Tuning a minibinder against a Haloferax transcription regulator

The target was a transcription regulator from the archaeon Haloferax, possibly just one domain of the full protein. Its binding site combined hydrophobic side chains on strands and helices with loops rich in polar groups.

Target sequence: MKSVGLRLTPDENHLHPMHEFVVEHEAFERTKLHHWNPTMTETNTIVFEVVGSDIEAYEEALTSIPTILSSEVAQMPGDSFFIVVKERLDAAGVQQTTAFTQDGLVVVPPVIFEGDGTILVTIVGTDEALQSAVDQTPEGIDIEIRRVREYTGPGDFAPASLSPRQREAVEAAVACGYYRESRDGSVAAVAEQLGCSTGTAAEHLRKAEMKVMSAVVDGQ

The starting design was a helical minibinder of 92 residues: SKKEKIEAQKKYVLDLIDKNKDKIAPEMIAVLKQMTEYMVSYKHLEGLAKDVKQLIRKAEKSGKPANNPGFLFILNLLYPPGLGFLAYEFSQ

Predicted structure:
Amino acid sequence: MKSVGLRLTPDENHLHPMHEFVVEHEAFERTKLHHWNPTMTETNTIVFEVVGSDIEAYEEALTSIPTILSSEVAQMPGDSFFIVVKERLDAAGVQQTTAFTQDGLVVVPPVIFEGDGTILVTIVGTDEALQSAVDQTPEGIDIEIRRVREYTGPGDFAPASLSPRQREAVEAAVACGYYRESRDGSVAAVAEQLGCSTGTAAEHLRKAEMKVMSAVVDGQ
Amino acid sequence: SKKEKIEAQKKYVLDLIDKNKDKIAPEMIAVLKQMTEYMVSYKHLEGLAKDVKQLIRKAEKSGKPANNPGFLFILNLLYPPGLGFLAYEFSQ
């Protein structure tokens, strides 16, 4: 099973109107779809993060949509805000929700709608289902595979996918205080816990740190 | 008018699907028809017509109805859950 990061580049015929609104409005950098929760009562609760400064313009765009029942803004530090949207879920909305449940594929939030018109998404699935999605991409959509990782469980949604030895090294380092501001721990203490040389422990930590820091930049 | 062009294009796409219903799996037909009904712009309806034609071409090449769940999965990633965003209209 694999976790795959994709970049989708829709042509002008496949750019969603609310994504196009973000592309065309200079106040916004991107939006992120964090959660969706369809209910048995024919409603869907959606949590978007909006990176941008013009809350009023974004809310005005939403209120033009007849199926939006309510919205509530939660302000965040910096130039972003969260908006919780409740919408009426009709037959088409039920169908779209089931499309996210294609056999062998799971969408991992967030889905990021970039200001350059691209979409960043992480999907988890079998090799067969992932290949099928890529091979069956509509002609008006460019698809780029950004990264491929082995899926080893829910912890893989952390910034990086660590090897078993790298994870063991990081856990030992945290436990002994190596990453505390007081610097209570040492690579020697990590090596002792791992049952390896200090050089080997340092290498595991260096590789783990590289993966985590790279994933933080790539996961924006 | 813009509304008349949009409605004519919806009819065109629905007609294209119906004329070729034996070339597309029933589950895909249901989704494509719903997307057509909720498209809010002529550009998207043109895109959807091209997408349907691609499926028809695949079916003609293979000799069996198109059953491409990956196609629909990718297409739906362009639209966030909750088709409220698909219903967005520009003010007149």

All structures and outcomes here were computed, with no affinity measurements behind them. At each step, a script applied one or more mutations to the best design so far, and only improvements were kept. Mutated positions always belong to the binder.

1. The first step was p.Leu83Ile, in the binder loop before helix 5, where leucine only grazed target Glu87. The prediction gave reason to expect neither stronger nor weaker binding, so the starting design stayed. Isoleucine rested against target Phe48, but this hydrophobic contact brought no evident advantage.

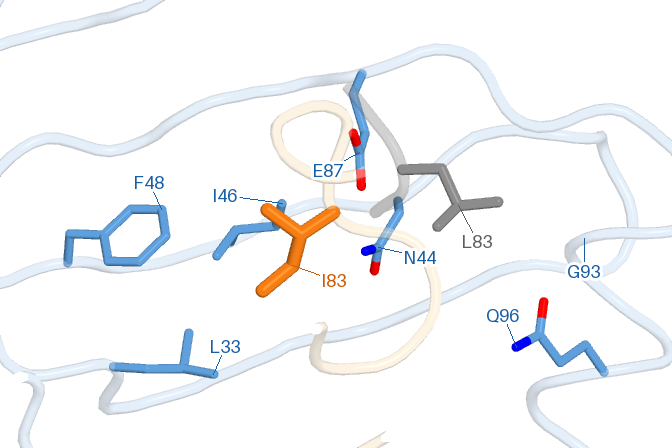
The p.Leu83Ile site, with the old side chain in gray, the new one in orange and target residues, including Ile46, Phe48 and Glu87, in blue. These views use one predicted model apiece and draw its polar contacts as dashes; the text goes by what most predictions agree on, which may be fewer bonds.

2. Next came p.Gly47Ser and p.Asp51Ser in helix 3, with p.Gly84Ala in helix 5. Gly47 lay just beside target Asn13 and His14, Asp51 hydrogen-bonded to that histidine, and the Gly84 backbone bonded to target Glu87. Following these mutations, the binder was predicted to hold far less tightly, and they were dropped. Ser47 bonded to the target's Asn13 backbone, but binder Lys43 and Lys50 lost their bonds to Asn13, and positions 51 and 84 lost theirs too. Crowding at position 47 was one possible cause.

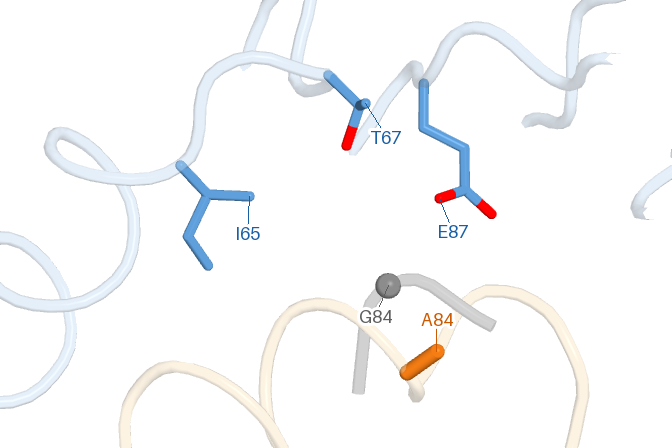
The p.Gly84Ala site with target Ile65, Thr67 and Glu87.

3. The mutation p.Tyr79His changed a loop residue that leaned on target His16 and bonded through its backbone to target Gln96. It was judged likely to be neutral for predicted binding and was not kept. Histidine lost the bond but stayed against His16, suggesting that a smaller ring could serve here.

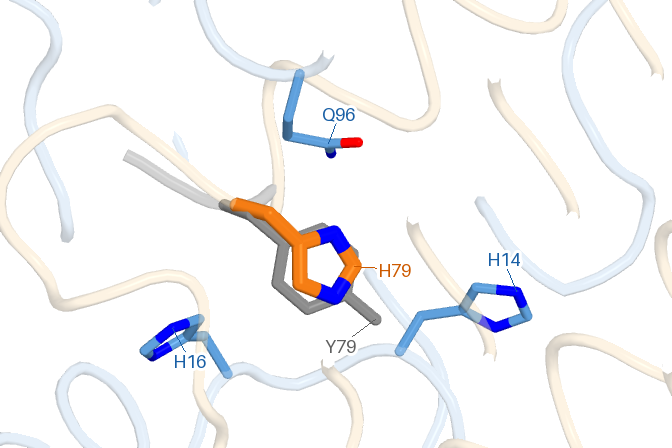
The p.Tyr79His site with target His14, His16 and Gln96.

4. This step combined p.Lys58Arg, p.Phe71Lys and p.Tyr79Glu. Lys58 skimmed target Asp135 and Gln136, Phe71 in helix 4 covered target Gln136 and Pro138, and Tyr79 met target His16. Assessed computationally, the variant underperformed the best design so far. Arg58 found no lasting partner, while Lys71 and Glu79 kept their neighbors but lost backbone hydrogen bonds. Replacing aromatic rings with charges, which are costly to shield from water, may have hurt.

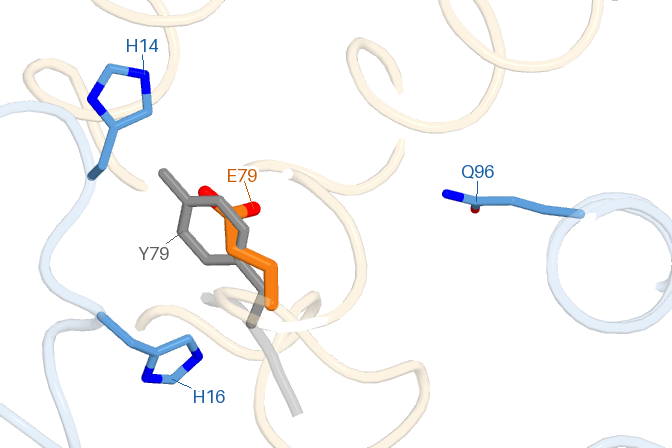
The p.Tyr79Glu site with target His14, His16 and Gln96.

5. The mutations p.Phe71Asn, p.Leu83His and p.Tyr88Phe altered the ring over target Gln136 and Pro138, the leucine near target Glu87, and a helix 5 tyrosine against target Ala61 and Ser64. Together they appeared to leave modelled binding about the same, and none was kept. Asn71 retained its neighbors and bonded to the Gln136 backbone. His83 reached target Met18, Phe48 and Tyr58, and Phe88 also met Met18. Gains and losses may have cancelled.

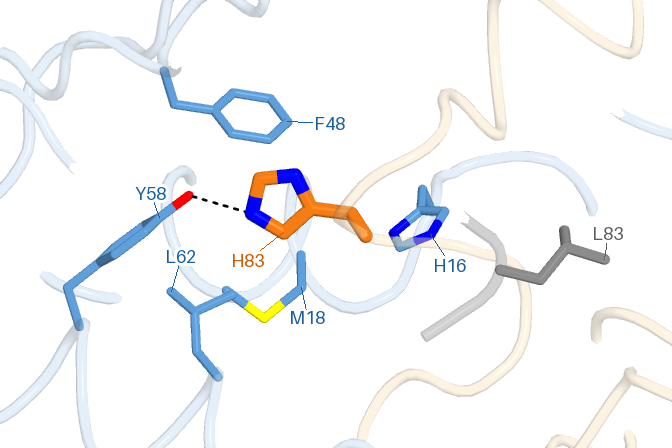
The p.Leu83His site with target His16, Met18, Phe48 and Tyr58, the old binder overlaid on the new pose.

6. Early in helix 4, p.Pro69Thr replaced a proline resting on target Gln102. The predicted interaction was essentially unaffected, so proline stayed. Threonine hydrogen-bonded to the same glutamine, perhaps only replacing bonds that both could make with water.

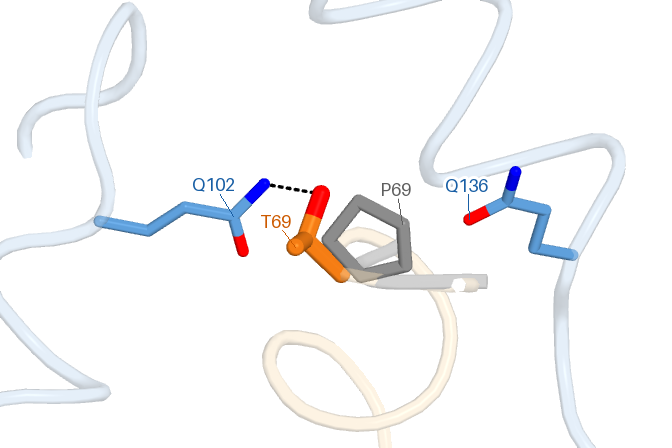
The p.Pro69Thr site with target Gln102 and Gln136.

7. This step joined p.Lys43Asn, p.Phe71Val and p.Leu78Ser. Lys43 formed a salt bridge with target Glu20, Phe71 covered target Gln136 and Pro138, and Leu78 in helix 4 touched target His14 and Ile141. There was reason to expect much weaker binding, and the set was discarded. Asn43 bonded to target Glu12 and Asn13 but lacked the salt bridge, position 71 lost its backbone bond to Gln136, and Ser78 hardly reached the target. A small polar residue facing target Ile119 and Ile141 was a plausible liability, though it was not tested alone.

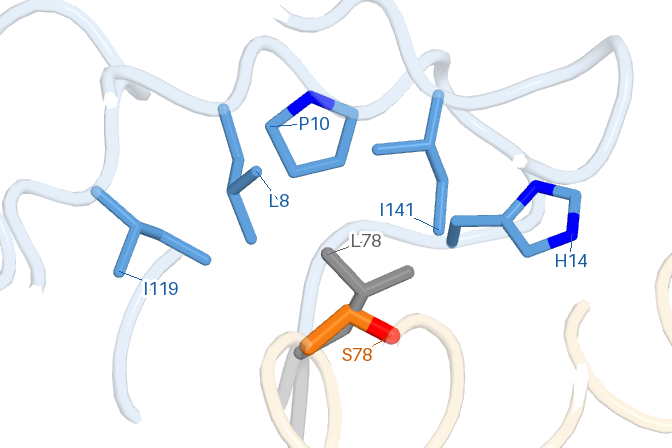
The p.Leu78Ser site with target Leu8, His14, Ile119 and Ile141.

8. Next were p.Arg57Lys, p.Tyr79His and p.Phe85Gln. Arg57 formed a salt bridge with target Glu139, Tyr79 met target His16, and Phe85 in helix 5 lay against target Met18, Leu62 and Ile65. Following these mutations, the binder was expected to hold about as tightly as before, and they were not adopted. Lys57 lost the bridge, His79 stayed on His16, and Gln85 moved to target Thr67. Binder Leu86 took up contact with Met18, possibly compensating for the missing ring.

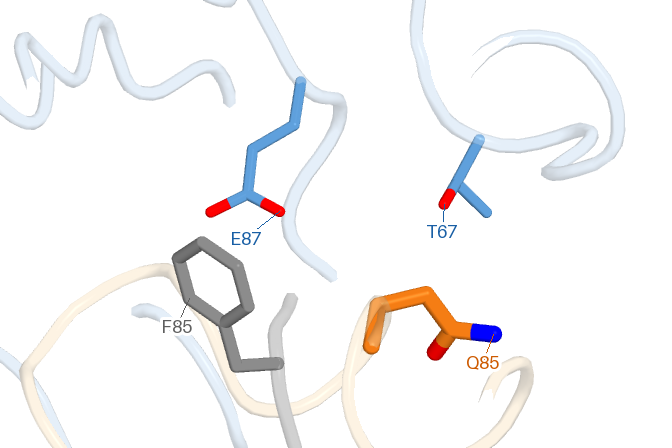
The p.Phe85Gln site with target Thr67 and Glu87, the old binder overlaid on the new pose.

9. The mutation p.Leu78Val shortened the helix 4 side chain touching target His14 and Ile141. Relative to the best design so far, it was predicted to be beneficial for binding, and it was carried forward. Valine nestled among target Leu8, Ile119 and Ile141, while binder Ile74 reached target Ile143. A compact side chain that remained hydrophobic probably let the helix settle better, despite the loss of backbone bonds to target Gln136.

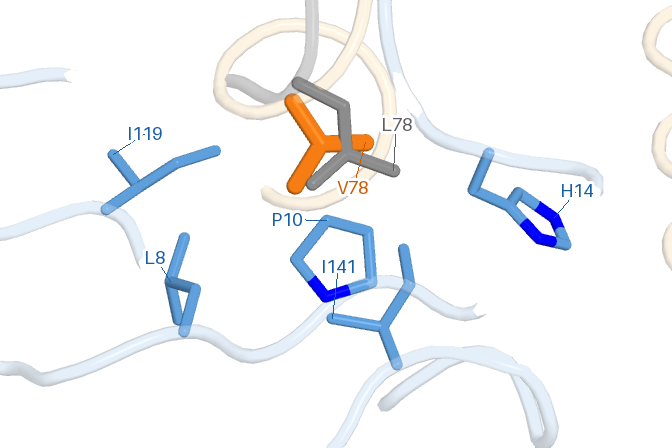
The p.Leu78Val site with target Leu8, His14, Ile119 and Ile141.

10. In helix 2, p.Tyr38Gln replaced a tyrosine that lay against target Asp90 and Gly93 and hydrogen-bonded to both. When assessed, this binder fell short of the best design so far in predicted binding. Glutamine bonded to target Gln96 instead, apparently a poor exchange for the ring's packing and the hydroxyl's reach.

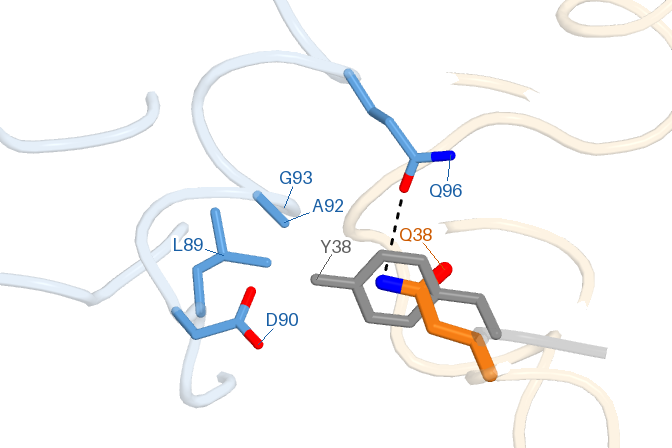
The p.Tyr38Gln site with target Asp90, Gly93 and Gln96.

11. This step combined p.Gly47Tyr, p.Leu75Phe and p.Leu86Trp. Gly47 sat beside target Asn13 and His14, Leu75 touched target Pro138, and Leu86 touched target Ile65. The set appeared to impair modelled binding severely and was dropped. Tyr47 bonded to Asn13, but binder Lys43 lost its backbone bond there. Phe75 stayed on Pro138, while Trp86 left Ile65. Excess bulk was a likely problem, though no single mutation could be blamed.

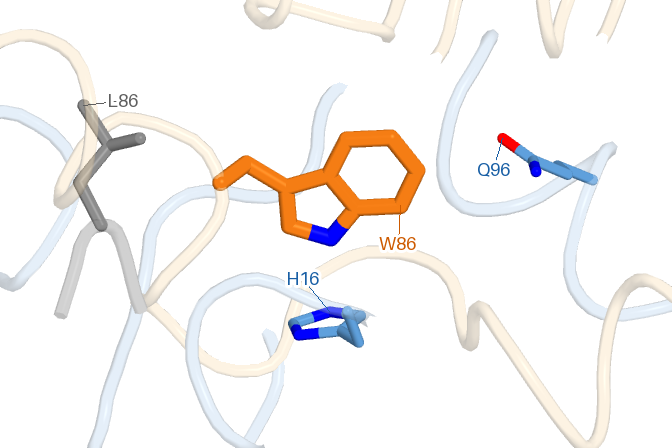
The p.Leu86Trp site with target His16 and Gln96, the old binder overlaid on the new pose.

12. Then came p.His44Asn, p.Asp51Ser and p.Asn68Tyr. His44 in helix 3 bonded to the target's Leu15 backbone and touched its Pro17, Asp51 bonded to target His14, and Asn68 rested on target Gln136. The computed interaction was largely unaffected, and the set was not kept. Asn44 bonded to the backbone of target Asn13 and Leu15, Ser51 lost the histidine bond, and Tyr68 remained on Gln136. The polar changes may have offset each other.

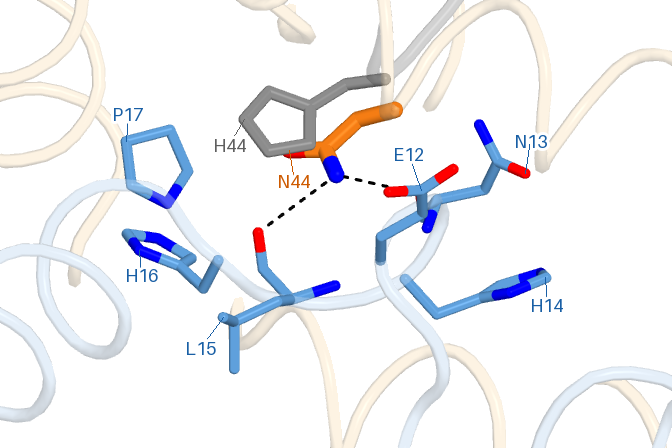
The p.His44Asn site with target Asn13, Leu15 and Pro17.

13. The mutations p.Tyr38Asn, p.Val78Leu and p.Tyr79His changed the tyrosine at target Asp90 and Gly93, the valine among target Leu8, Ile119 and Ile141, and the tyrosine on target His16 and Pro17. There was reason to expect weaker binding, so all were discarded. Asn38 bonded to target Gln96, Leu78 traded Ile119 for target His14, and His79 made only glancing contact. The result fitted the earlier single mutations, which had favored tyrosine at 38 and valine at 78.

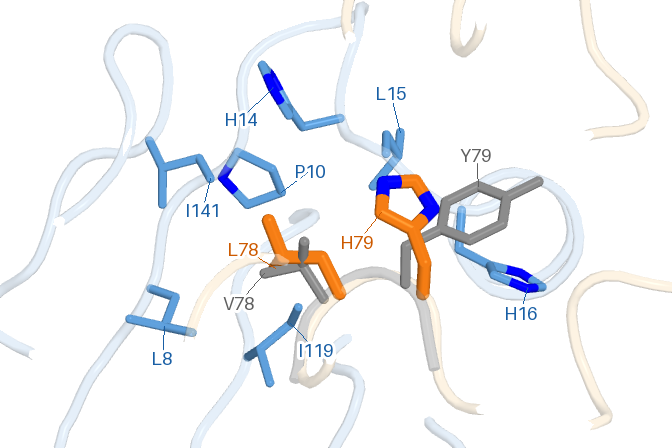
The p.Val78Leu and p.Tyr79His sites with target Leu8, His14, His16, Ile119 and Ile141.

14. This step introduced p.Asn68Leu, p.Phe71Leu and p.Glu89Pro. Asn68 touched target Gln136, Phe71 spanned target Gln136 to Pro138, and Glu89 brushed target Ser64. Following the mutations, predicted binding was less tight, and they were dropped. The new residues kept similar neighbors, although Leu71 missed target Thr137, and binder Ile74 and Val78 each lost some hydrophobic contact. Helix 4 may have shifted, or proline may have strained helix 5.

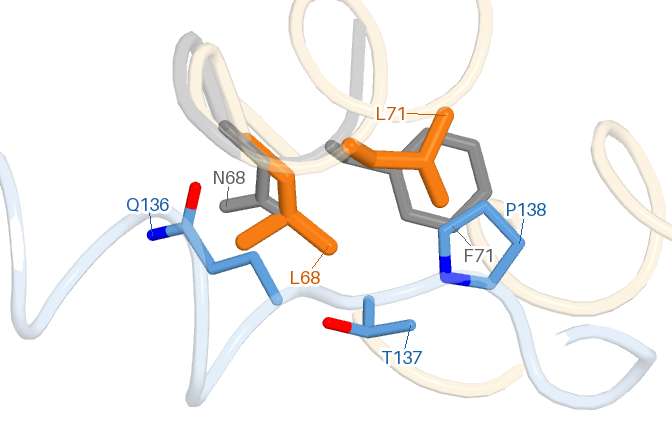
The p.Phe71Leu and p.Asn68Leu sites with target Gln136, Thr137 and Pro138.

15. Next were p.Val78Thr, p.Pro80Ser and p.Leu83Phe. Val78 sat in its hydrophobic pocket, Pro80 lay on target His16, and Leu83 now touched target Ile46 and Phe48, with a backbone bond to target Glu87. The set was judged likely detrimental to modelled binding and was left behind. Thr78 met target Pro10, Ile119 and Ile141, Ser80 scarcely reached His16, and Phe83 lay against target His16, Met18 and Phe48 without the Glu87 bond. A hydroxyl in the pocket or a looser loop could have contributed.

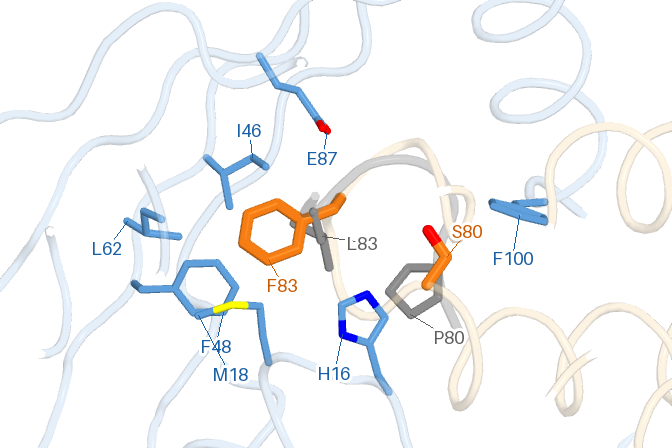
The p.Leu83Phe and p.Pro80Ser sites with target His16, Met18, Phe48 and Glu87.

16. This step combined p.Tyr38Ser, p.Lys58Met and p.Phe85Glu. Tyr38 held target Asp90 and Gly93, Lys58 skimmed target Gln136, and Phe85 touched target Met18 and Ile65. Assessed computationally, the variant performed like the best design so far and did not replace it. Ser38 nearly lost touch with the target, Met58 settled on Gln136, and Glu85 met target Ile65 and Thr67. Binder Leu86 and Phe90 reached target Met18 and Tyr58, respectively, so new packing may have made up for the tyrosine.

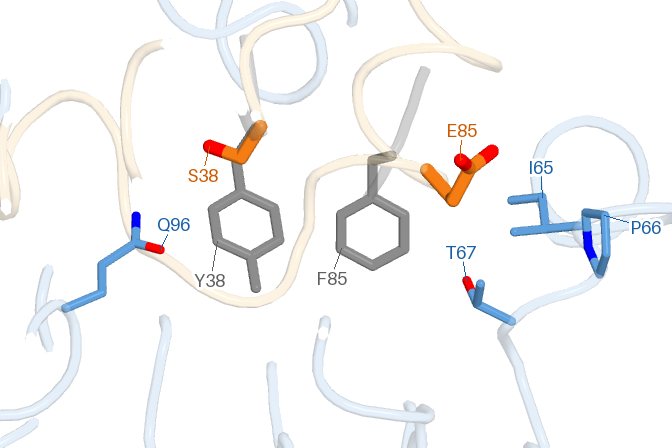
The p.Phe85Glu and p.Tyr38Ser sites with target Ile65, Thr67 and Gln96, the old binder overlaid on the new pose.

17. Then came p.His44Asn, p.Phe85Gln and p.Phe90Leu. His44 met target Leu15 and Pro17, Phe85 touched target Met18 and Ile65, and Phe90 in helix 5 had no consistent partner. The set appeared to improve predicted binding and was carried forward. Asn44 bonded to the backbone of target Asn13 and Leu15, Gln85 stayed on Ile65, and Leu90 tucked against target Phe21, Tyr58 and Ala61. Binder Leu86 and Ala87 also gained hydrophobic contacts, suggesting a better seated helix 5. The first two mutations had appeared in neutral sets, hinting at a role for Leu90, but none was tested alone.

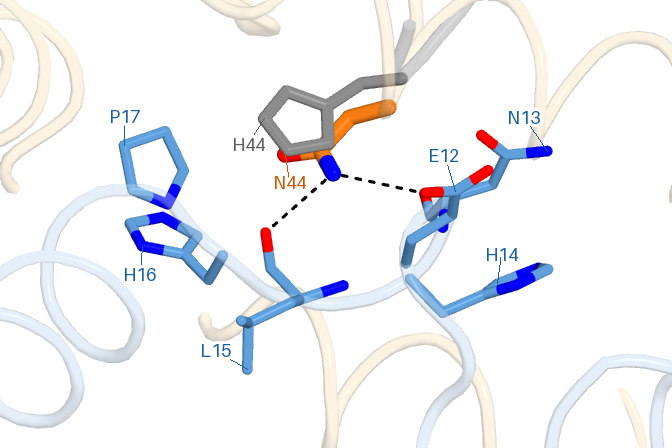
The p.His44Asn site with the target stretch from Glu12 to Pro17.

18. The mutation p.Gly47Leu added a side chain where helix 3 passed target Asn13 and His14. The predicted interaction suffered greatly, so glycine stayed. Leucine touched both residues, but binder Ser41, Asp51 and Gln54 lost contacts with target Pro17, His14 and Thr137, respectively. It probably wedged the helix away, consistent with the poor results of the sets containing serine or tyrosine here.

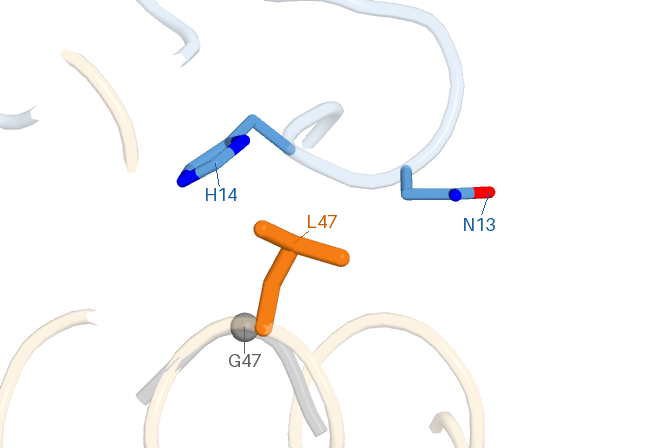
The p.Gly47Leu site with target Asn13 and His14.

The best design overall came from step 17 and carried p.His44Asn, p.Leu78Val, p.Phe85Gln and p.Phe90Leu. It ranked far above the start in predicted binding, and its interface was modelled with confidence.

Final sequence: SKKEKIEAQKKYVLDLIDKNKDKIAPEMIAVLKQMTEYMVSYKNLEGLAKDVKQLIRKAEKSGKPANNPGFLFILNLVYPPGLGQLAYELSQ

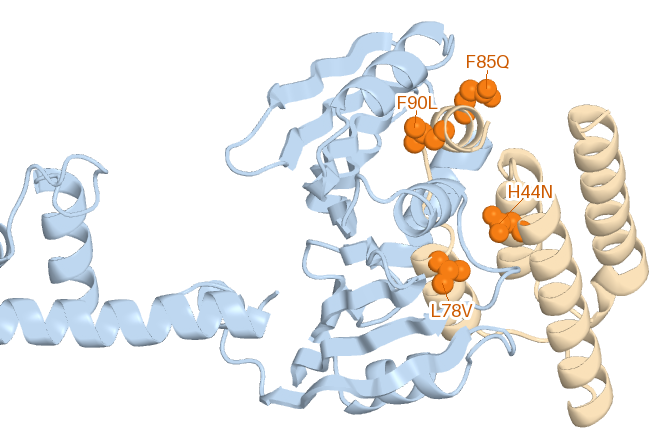
The whole final complex, with the target in pale blue, the binder in pale orange and side chains that differ from the start as orange spheres.

The predictions favored a binder with a closely fitted hydrophobic center. On helix 4, Phe73, Ile74 and Leu77 covered the target's strands, though they were never varied. Position 78, facing target Ile119 and Ile141, did best with compact valine. Binder Leu83, Leu86, Ala87 and Leu90 extended the hydrophobic surface across target Met18, Phe21, Phe48 and Tyr58, while position 85 could be polar.

Around that center, the predictions favored glycine at binder position 47 and tyrosine at 38, reaching target Asp90 and Gly93. Asparagine at 44 suited the backbone of the target's Asn13 loop, and phenylalanine remained a sound choice at 71, over target Pro138. They argued against adding a side chain at 47 and, less directly, against polar residues at 78, tryptophan at 86 and proline within helix 5. A new contact alone was a poor guide, since it could come at the cost of those around it.